Interviewer: A phenylalanine on a beta strand stands out at this site on the N-terminal domain-containing thiol:disulfide interchange protein DsbD from Myxococcaceae.

The target is: MDPASLYEVTTEGTSTQVKAGEKGTFVLAIKSKAGAHVSDEAPLKLELKGSQLTPAKEKLVLADSVARKAEGQAFADPRFEVPFTAAAAGKGSLDAKLVFFICTEKLCARQQKTFSLPVEVL

The starting 66-residue minibinder is: NENYSIVFDKKNIFTISAGGKEFTSKADFKKLAAEIDEMEFDFAPSSDPKEFEEFLKKIKEKLANQ

The two are predicted to dock like this:
């Protein structure tokens, strides 16, 4: 079984356009499938770099997730919402590297995902 | 396309696989996962095979010191 089939990572909700001097939001969520969860015992790291953009935080850990456990659930799907600013008009980008462990009752597997998201600064 | 796989089972058996090579050893999940995170290796498909061998050497050293 490919452990990458146990979850999806989405950046849905991330700003794709911002005006110079205004804030946007980088959004990243891990959505685990039935029978899987993101480990809360092993490290999660989300590294976020801006080109022409300045994220409010560049190194995030599981504790930075805004997600809360649903009633009756032992685990929560992590969600990150990171503000960023843009000083000048032009092309910018957000580059993210995410590392975490996806677990089932039988195993935990390390996952690494990278994202490069263009952001137009008006 | 070279795939790196790092897996722990529920009996604390660690397995790392890449390019048809495999290494398996007993290891505490929480402890070794934290040590792997500290190494900051990049497991991108274009990674130099020498980087994988260096990573494996460091893993064996960590396991030998337990």
């Amino acid at each position: 079984m490919d452990p990458a089939s146990l979850y999806e990572v989405t950046t849905e909700g991330t700003s794709t356009q911002v005006k110079a001097g205004e804030k946007g939001t980088f959004v990243l969520a891990i959505k685990s499938k039935a029978g899987a969860h993101v480990s809360d015992e092993a490290p999660l790291k989300l590294e976020l770099k801006g080109s022409q953009l300045t994220p409010a935080k560049e190194k995030l850990v599981l504790a930075d997730s805004v997600a809360r456990k649903a009633e009756g659930q032992a685990f929560a799907d992590p969600r990150f919402e990171v503000p960023f600013t843009a000083a000048a008009a032009g092309k910018g980008s957000l580059d993210a590297k995410l590392v975490f462990f996806i677990c089932t009752e039988k195993l935990c597997a390390r996952q690494q995902k990278t994202f490069s998201l263009p952001v137009e600064v008006l | 396309n070279e795939n790196y796989s790092i897996v722990f089972d529920k009996k604390n058996i660690f397995t790392i696989s890449a390019g048809g090579k495999e290494f398996t050893s007993k290891a505490d999940f929480k402890k070794l996962a934290a040590e792997i995170d500290e190494m900051e290796f990049d497991f991108a498909p274009s990674s130099d095979p020498k980087e994988f061998e260096e990573f494996l050497k460091k893993i064996k050293e960590k396991l030998a010191n337990q």

How do they meet?

Designer: Every structure here, and every change in binding, is computed rather than measured. The binder's first strand pairs with the target strand carrying C108 and R110, while binder F8, F29 and A33 rest against that phenylalanine, target F101.

Interviewer: I'm tempted to drop the variant with E2S, A33T and K57E. Would I miss a better binder?

Designer: Yes, keep it; predicted binding improves. On the first helix, T33 retains alanine's contact with target F101 and also reaches target A42, perhaps filling space better. Binder positions 2 and 57 make no steady contact, but no swap is isolated. All three enter the reference, our running best.

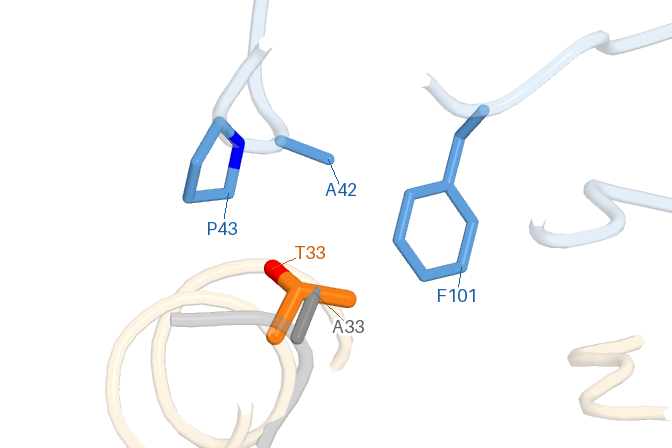
A33T beside target A42, P43 and F101, with the old side chain gray, the new one orange and target residues blue. Only one of the repeated predictions is pictured each time, with dashes for its possible hydrogen bonds; some don't hold up in repeat predictions, and the text doesn't count them.

Interviewer: Up, down or flat: how does I6R with E40G affect binding?

Designer: Sharply down in the prediction, with no reliable placement of the binder. Strand residue I6 lies against target R110, where another arginine could be repelled, and glycine may weaken the helix. Both explanations are guesses.

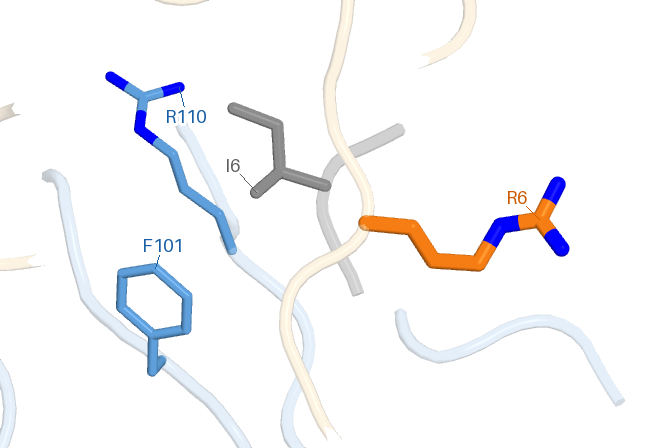
I6R laid onto the earlier pose, with target F101 and R110.

Interviewer: Can you tell me whether N1M with F8M damages the interface?

Designer: Yes, predicted binding suffers badly. M8 keeps the strand's backbone hydrogen bond to target C108 but loses target F101, suggesting that ring-against-ring packing matters. The binder's first residue also loses its backbone bond to target Q112.

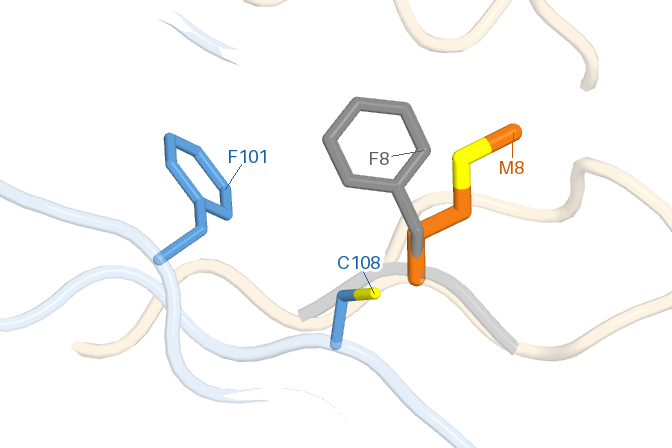
F8M with target F101 and C108.

Interviewer: Say what F8W with D37G does to the interaction.

Designer: It greatly loosens the modelled interaction, leaving no trustworthy pose. Glycine removes the helix carboxylate that pairs with target K45, and tryptophan may be too bulky beside target F101.

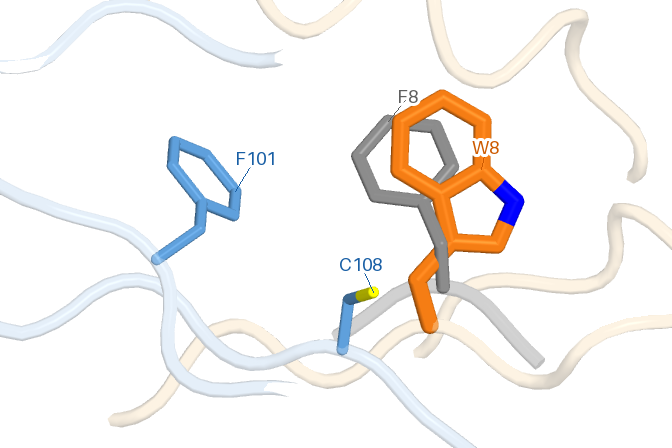
F8W with target F101 and C108.

Interviewer: Would ordering I6Q with F8W give me a better binder?

Designer: No, a much worse one is predicted. Both strand positions keep their backbone bonds, and Q6 touches target F101 as well as R110. W8, however, loses target F101, so being aromatic seems insufficient there.

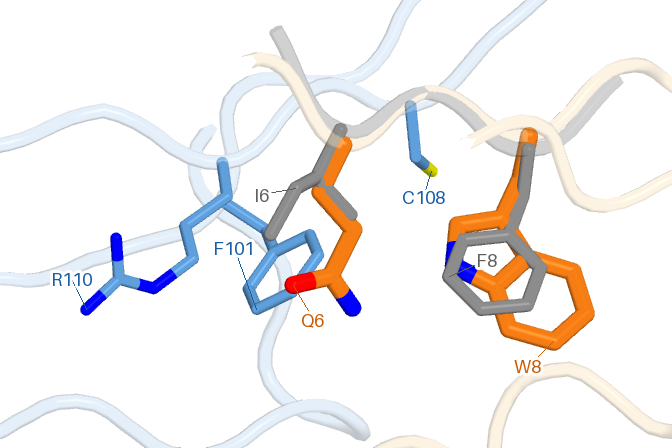
I6Q and F8W with target F101, C108 and R110.

Interviewer: Explain what N1D with F41D does to binding.

Designer: It enhances predicted binding, and both swaps join the reference. Helix position 41, previously without a steady partner, forms a salt bridge with target K45, which may outweigh the like charge of target E47 nearby. D1 only grazes target Q112, losing the backbone bond. Meanwhile, binder S2 and Y4 engage target R110, and I6 reaches target F101.

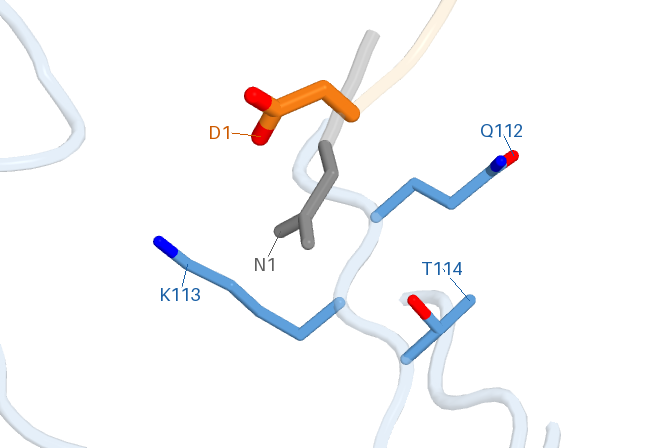
N1D with target Q112, K113 and T114.

Interviewer: Would I miss a better binder by dropping F8T with K10H?

Designer: No, drop it; computed binding declines steeply. The small threonine loses target F101. In the loop, H10 still holds target K106 but gives up lysine's contact with target E105 and its hydrogen bond to the target T104 backbone, possibly for lack of reach.

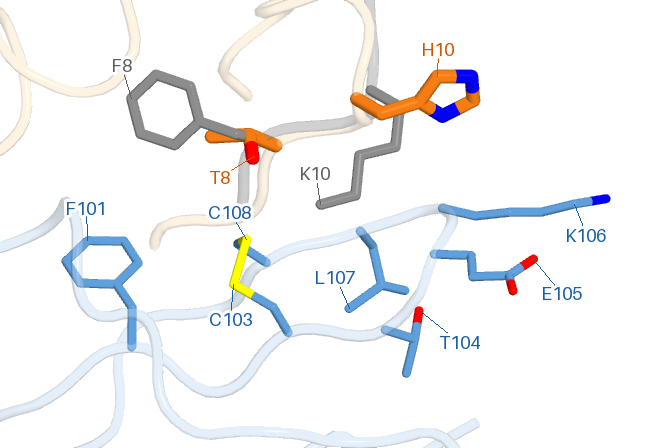
K10H and F8T with target F101 and C103 through C108.

Interviewer: Up, down or flat for D1L with D37P?

Designer: Far down, by prediction, and the binder shifts. P37 still touches target P43 but cannot form the salt bridge to target K45, and proline may distort the helix. At the tip, L1 loses a faint contact with target Q112.

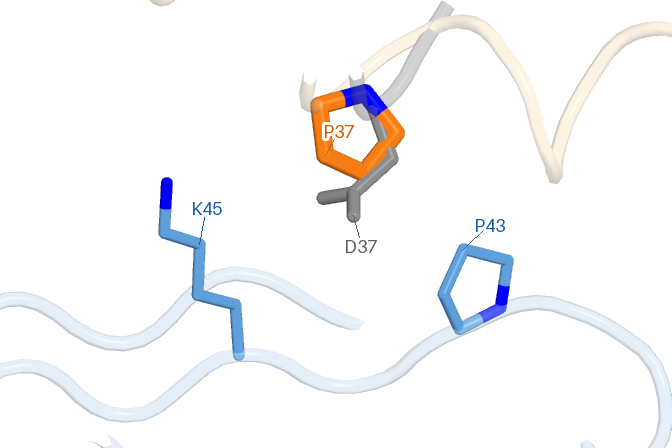
D37P with target P43 and K45.

Interviewer: Do K11D, T33A and E40P together damage the interface?

Designer: Yes, binding is expected to suffer. The reference's helix residue E40 forms a salt bridge with target R110; proline removes it, and binder S2 and Y4 also release that arginine. A33 keeps threonine's partners and loop position 11 has no steady ones, so E40P is my main suspect.

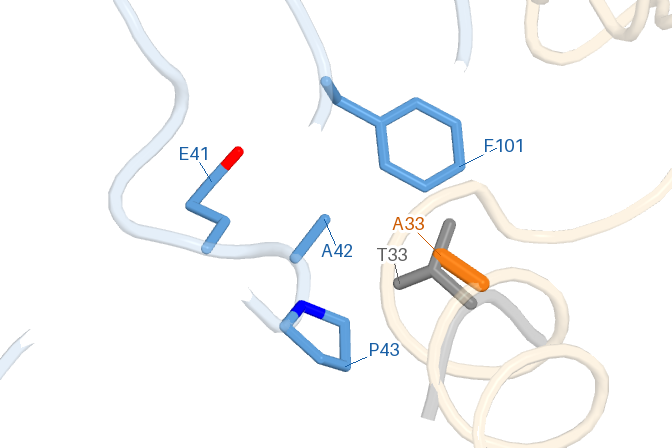
T33A with target E41, A42, P43 and F101.

Interviewer: Say what S5T, E40P and A44G do to the interaction.

Designer: They loosen it greatly in the model. Target R110 again loses its salt bridge and its hydrogen bond with binder S2. Binder positions 5, on the strand, and 44, in a loop, have no lasting contacts before or after, leaving their share unexplained.

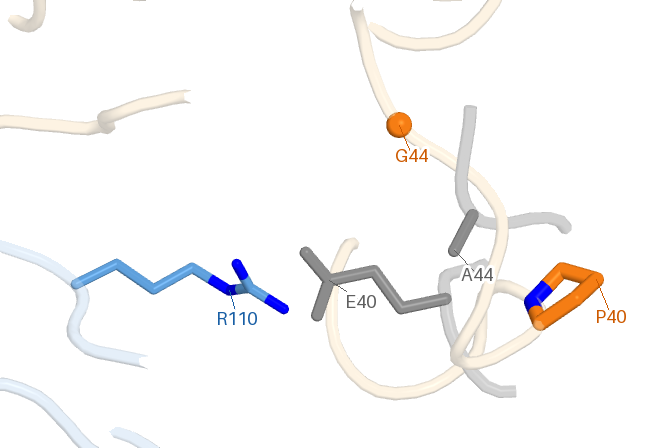
E40P and A44G with target R110.

Interviewer: Would ordering K30N, T33V and D37W get me a better binder?

Designer: No, the prediction is far worse, with no dependable pose. Of these helix residues, K30 only brushes target E41, while T33 sits against target A42 and F101. Replacing D37 removes a charge partner for target K45 and may crowd target P43, though I can't separate the causes.

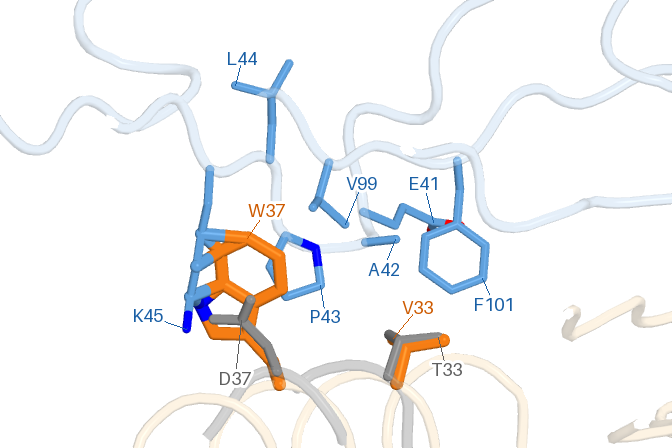
D37W and T33V with target residues including A42, P43, K45 and F101.

Interviewer: Explain what M39L with D42E does to binding.

Designer: It enhances computed binding, and both swaps pass into the reference. Neither helix position steadily touches the target before or after, so their contacts don't explain the gain. Glutamate generally suits helices better than aspartate, which might contribute.

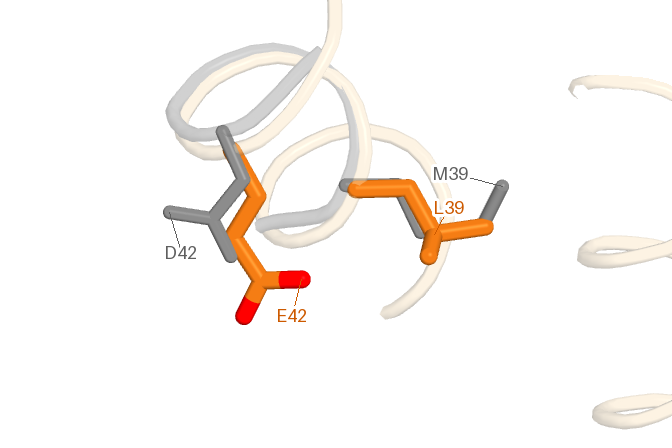
M39L and D42E, with no target residue close enough to draw.

Interviewer: I'm inclined to skip E40P with D48S. Would I lose a better binder?

Designer: No, skip it; predicted binding falls sharply. The salt bridge to target R110 disappears, and a new hydrogen bond from binder Y4 to that arginine apparently cannot compensate. Binder loop position 48 has no steady partner either way.

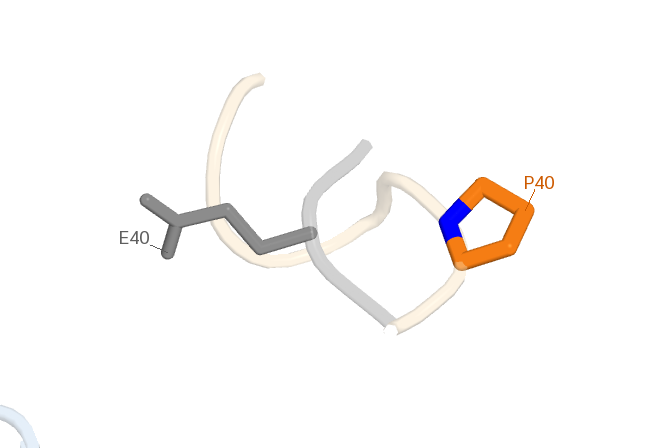
E40P, with the old binder laid onto the new pose and no target residue close enough to draw.

Interviewer: Up, down or flat for S2N with E40Q?

Designer: Steeply down in the model. Q40 hydrogen-bonds to target R110 but lacks the charge for a salt bridge. In the opening loop, N2 loses serine's bond to that arginine and merely skims target K97 and Q112.

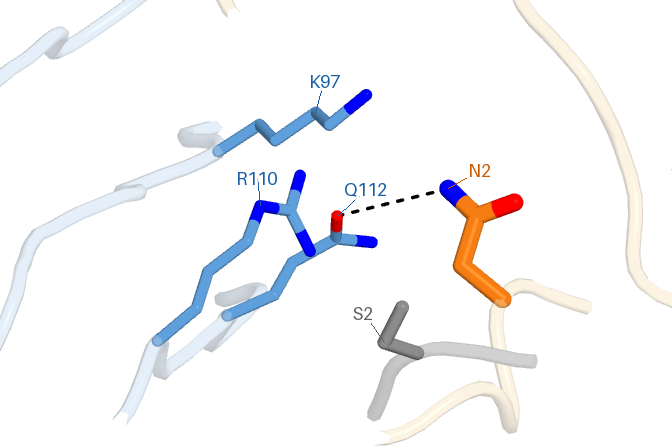
S2N with target K97, R110 and Q112.

Interviewer: Does Y4E with E40Q damage the interface?

Designer: Yes, modelled binding suffers heavily. Loop residue Y4 lies against target R110, whereas E4 finds no steady partner despite its complementary charge. Q40 again trades the salt bridge for a hydrogen bond. Where the charge sits seems to matter.

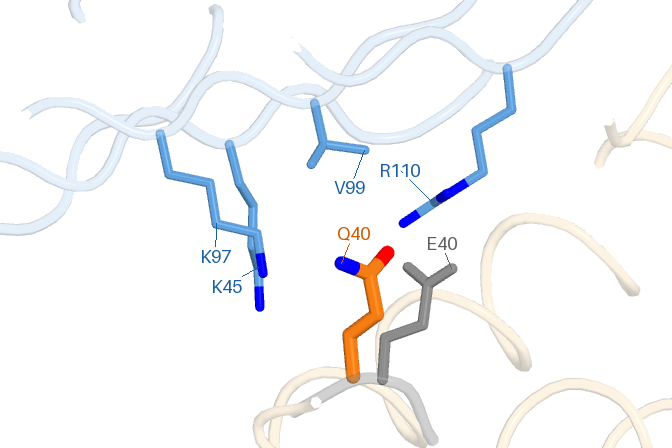
E40Q with target K45, K97, V99 and R110.

Interviewer: Say what Y4F with F8I does to the interaction.

Designer: It loosens the predicted interaction greatly. F4 still rests on target R110, while I8 keeps its backbone bond but loses target F101. That points toward F8I, although the binder's first two residues lose contacts too.

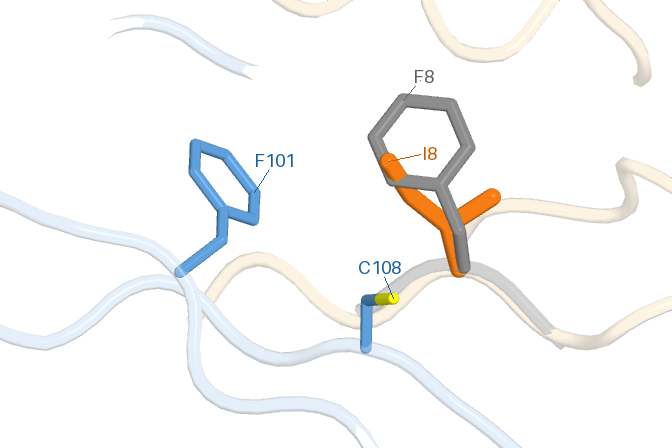
F8I with target F101 and C108.

Interviewer: Which design comes out best?

Designer: The one carrying N1D, E2S, A33T, M39L, F41D, D42E and K57E. It is predicted to bind far better than the start, with a confidently modelled interface.

Its sequence is: DSNYSIVFDKKNIFTISAGGKEFTSKADFKKLTAEIDELEDEFAPSSDPKEFEEFLEKIKEKLANQ

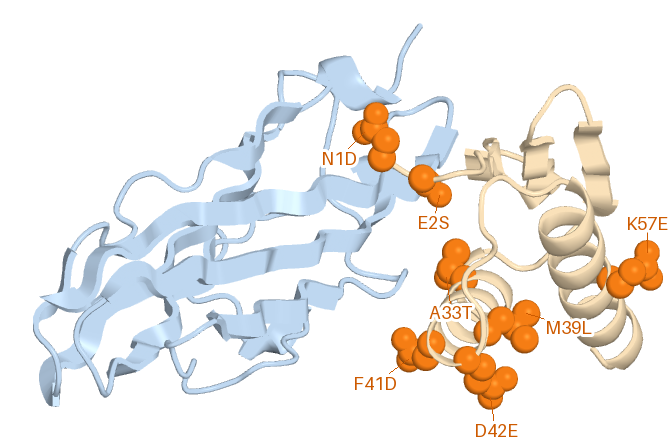
The final complex, with the target pale blue, the binder pale orange and side chains that differ from the start as orange spheres.

Interviewer: What does this target want from a binder?

Designer: The predictions favor backbone pairing from binder I6, F8 and K10 to target R110, C108 and K106. Around target F101, they favor close packing by binder I6, F8, F29 and T33. Phenylalanine looks best at position 8, since methionine, tryptophan, threonine and isoleucine all lose that contact, though each comes with another swap.

They also favor helix carboxylates facing the target's positive charges: D37 and D41 for target K45, and E40 for target R110, supported by a small hydrogen-bonding residue at binder position 2 and a ring at 4. They argue against replacing F8, neutralizing D37 or E40, and putting proline or glycine into that helix.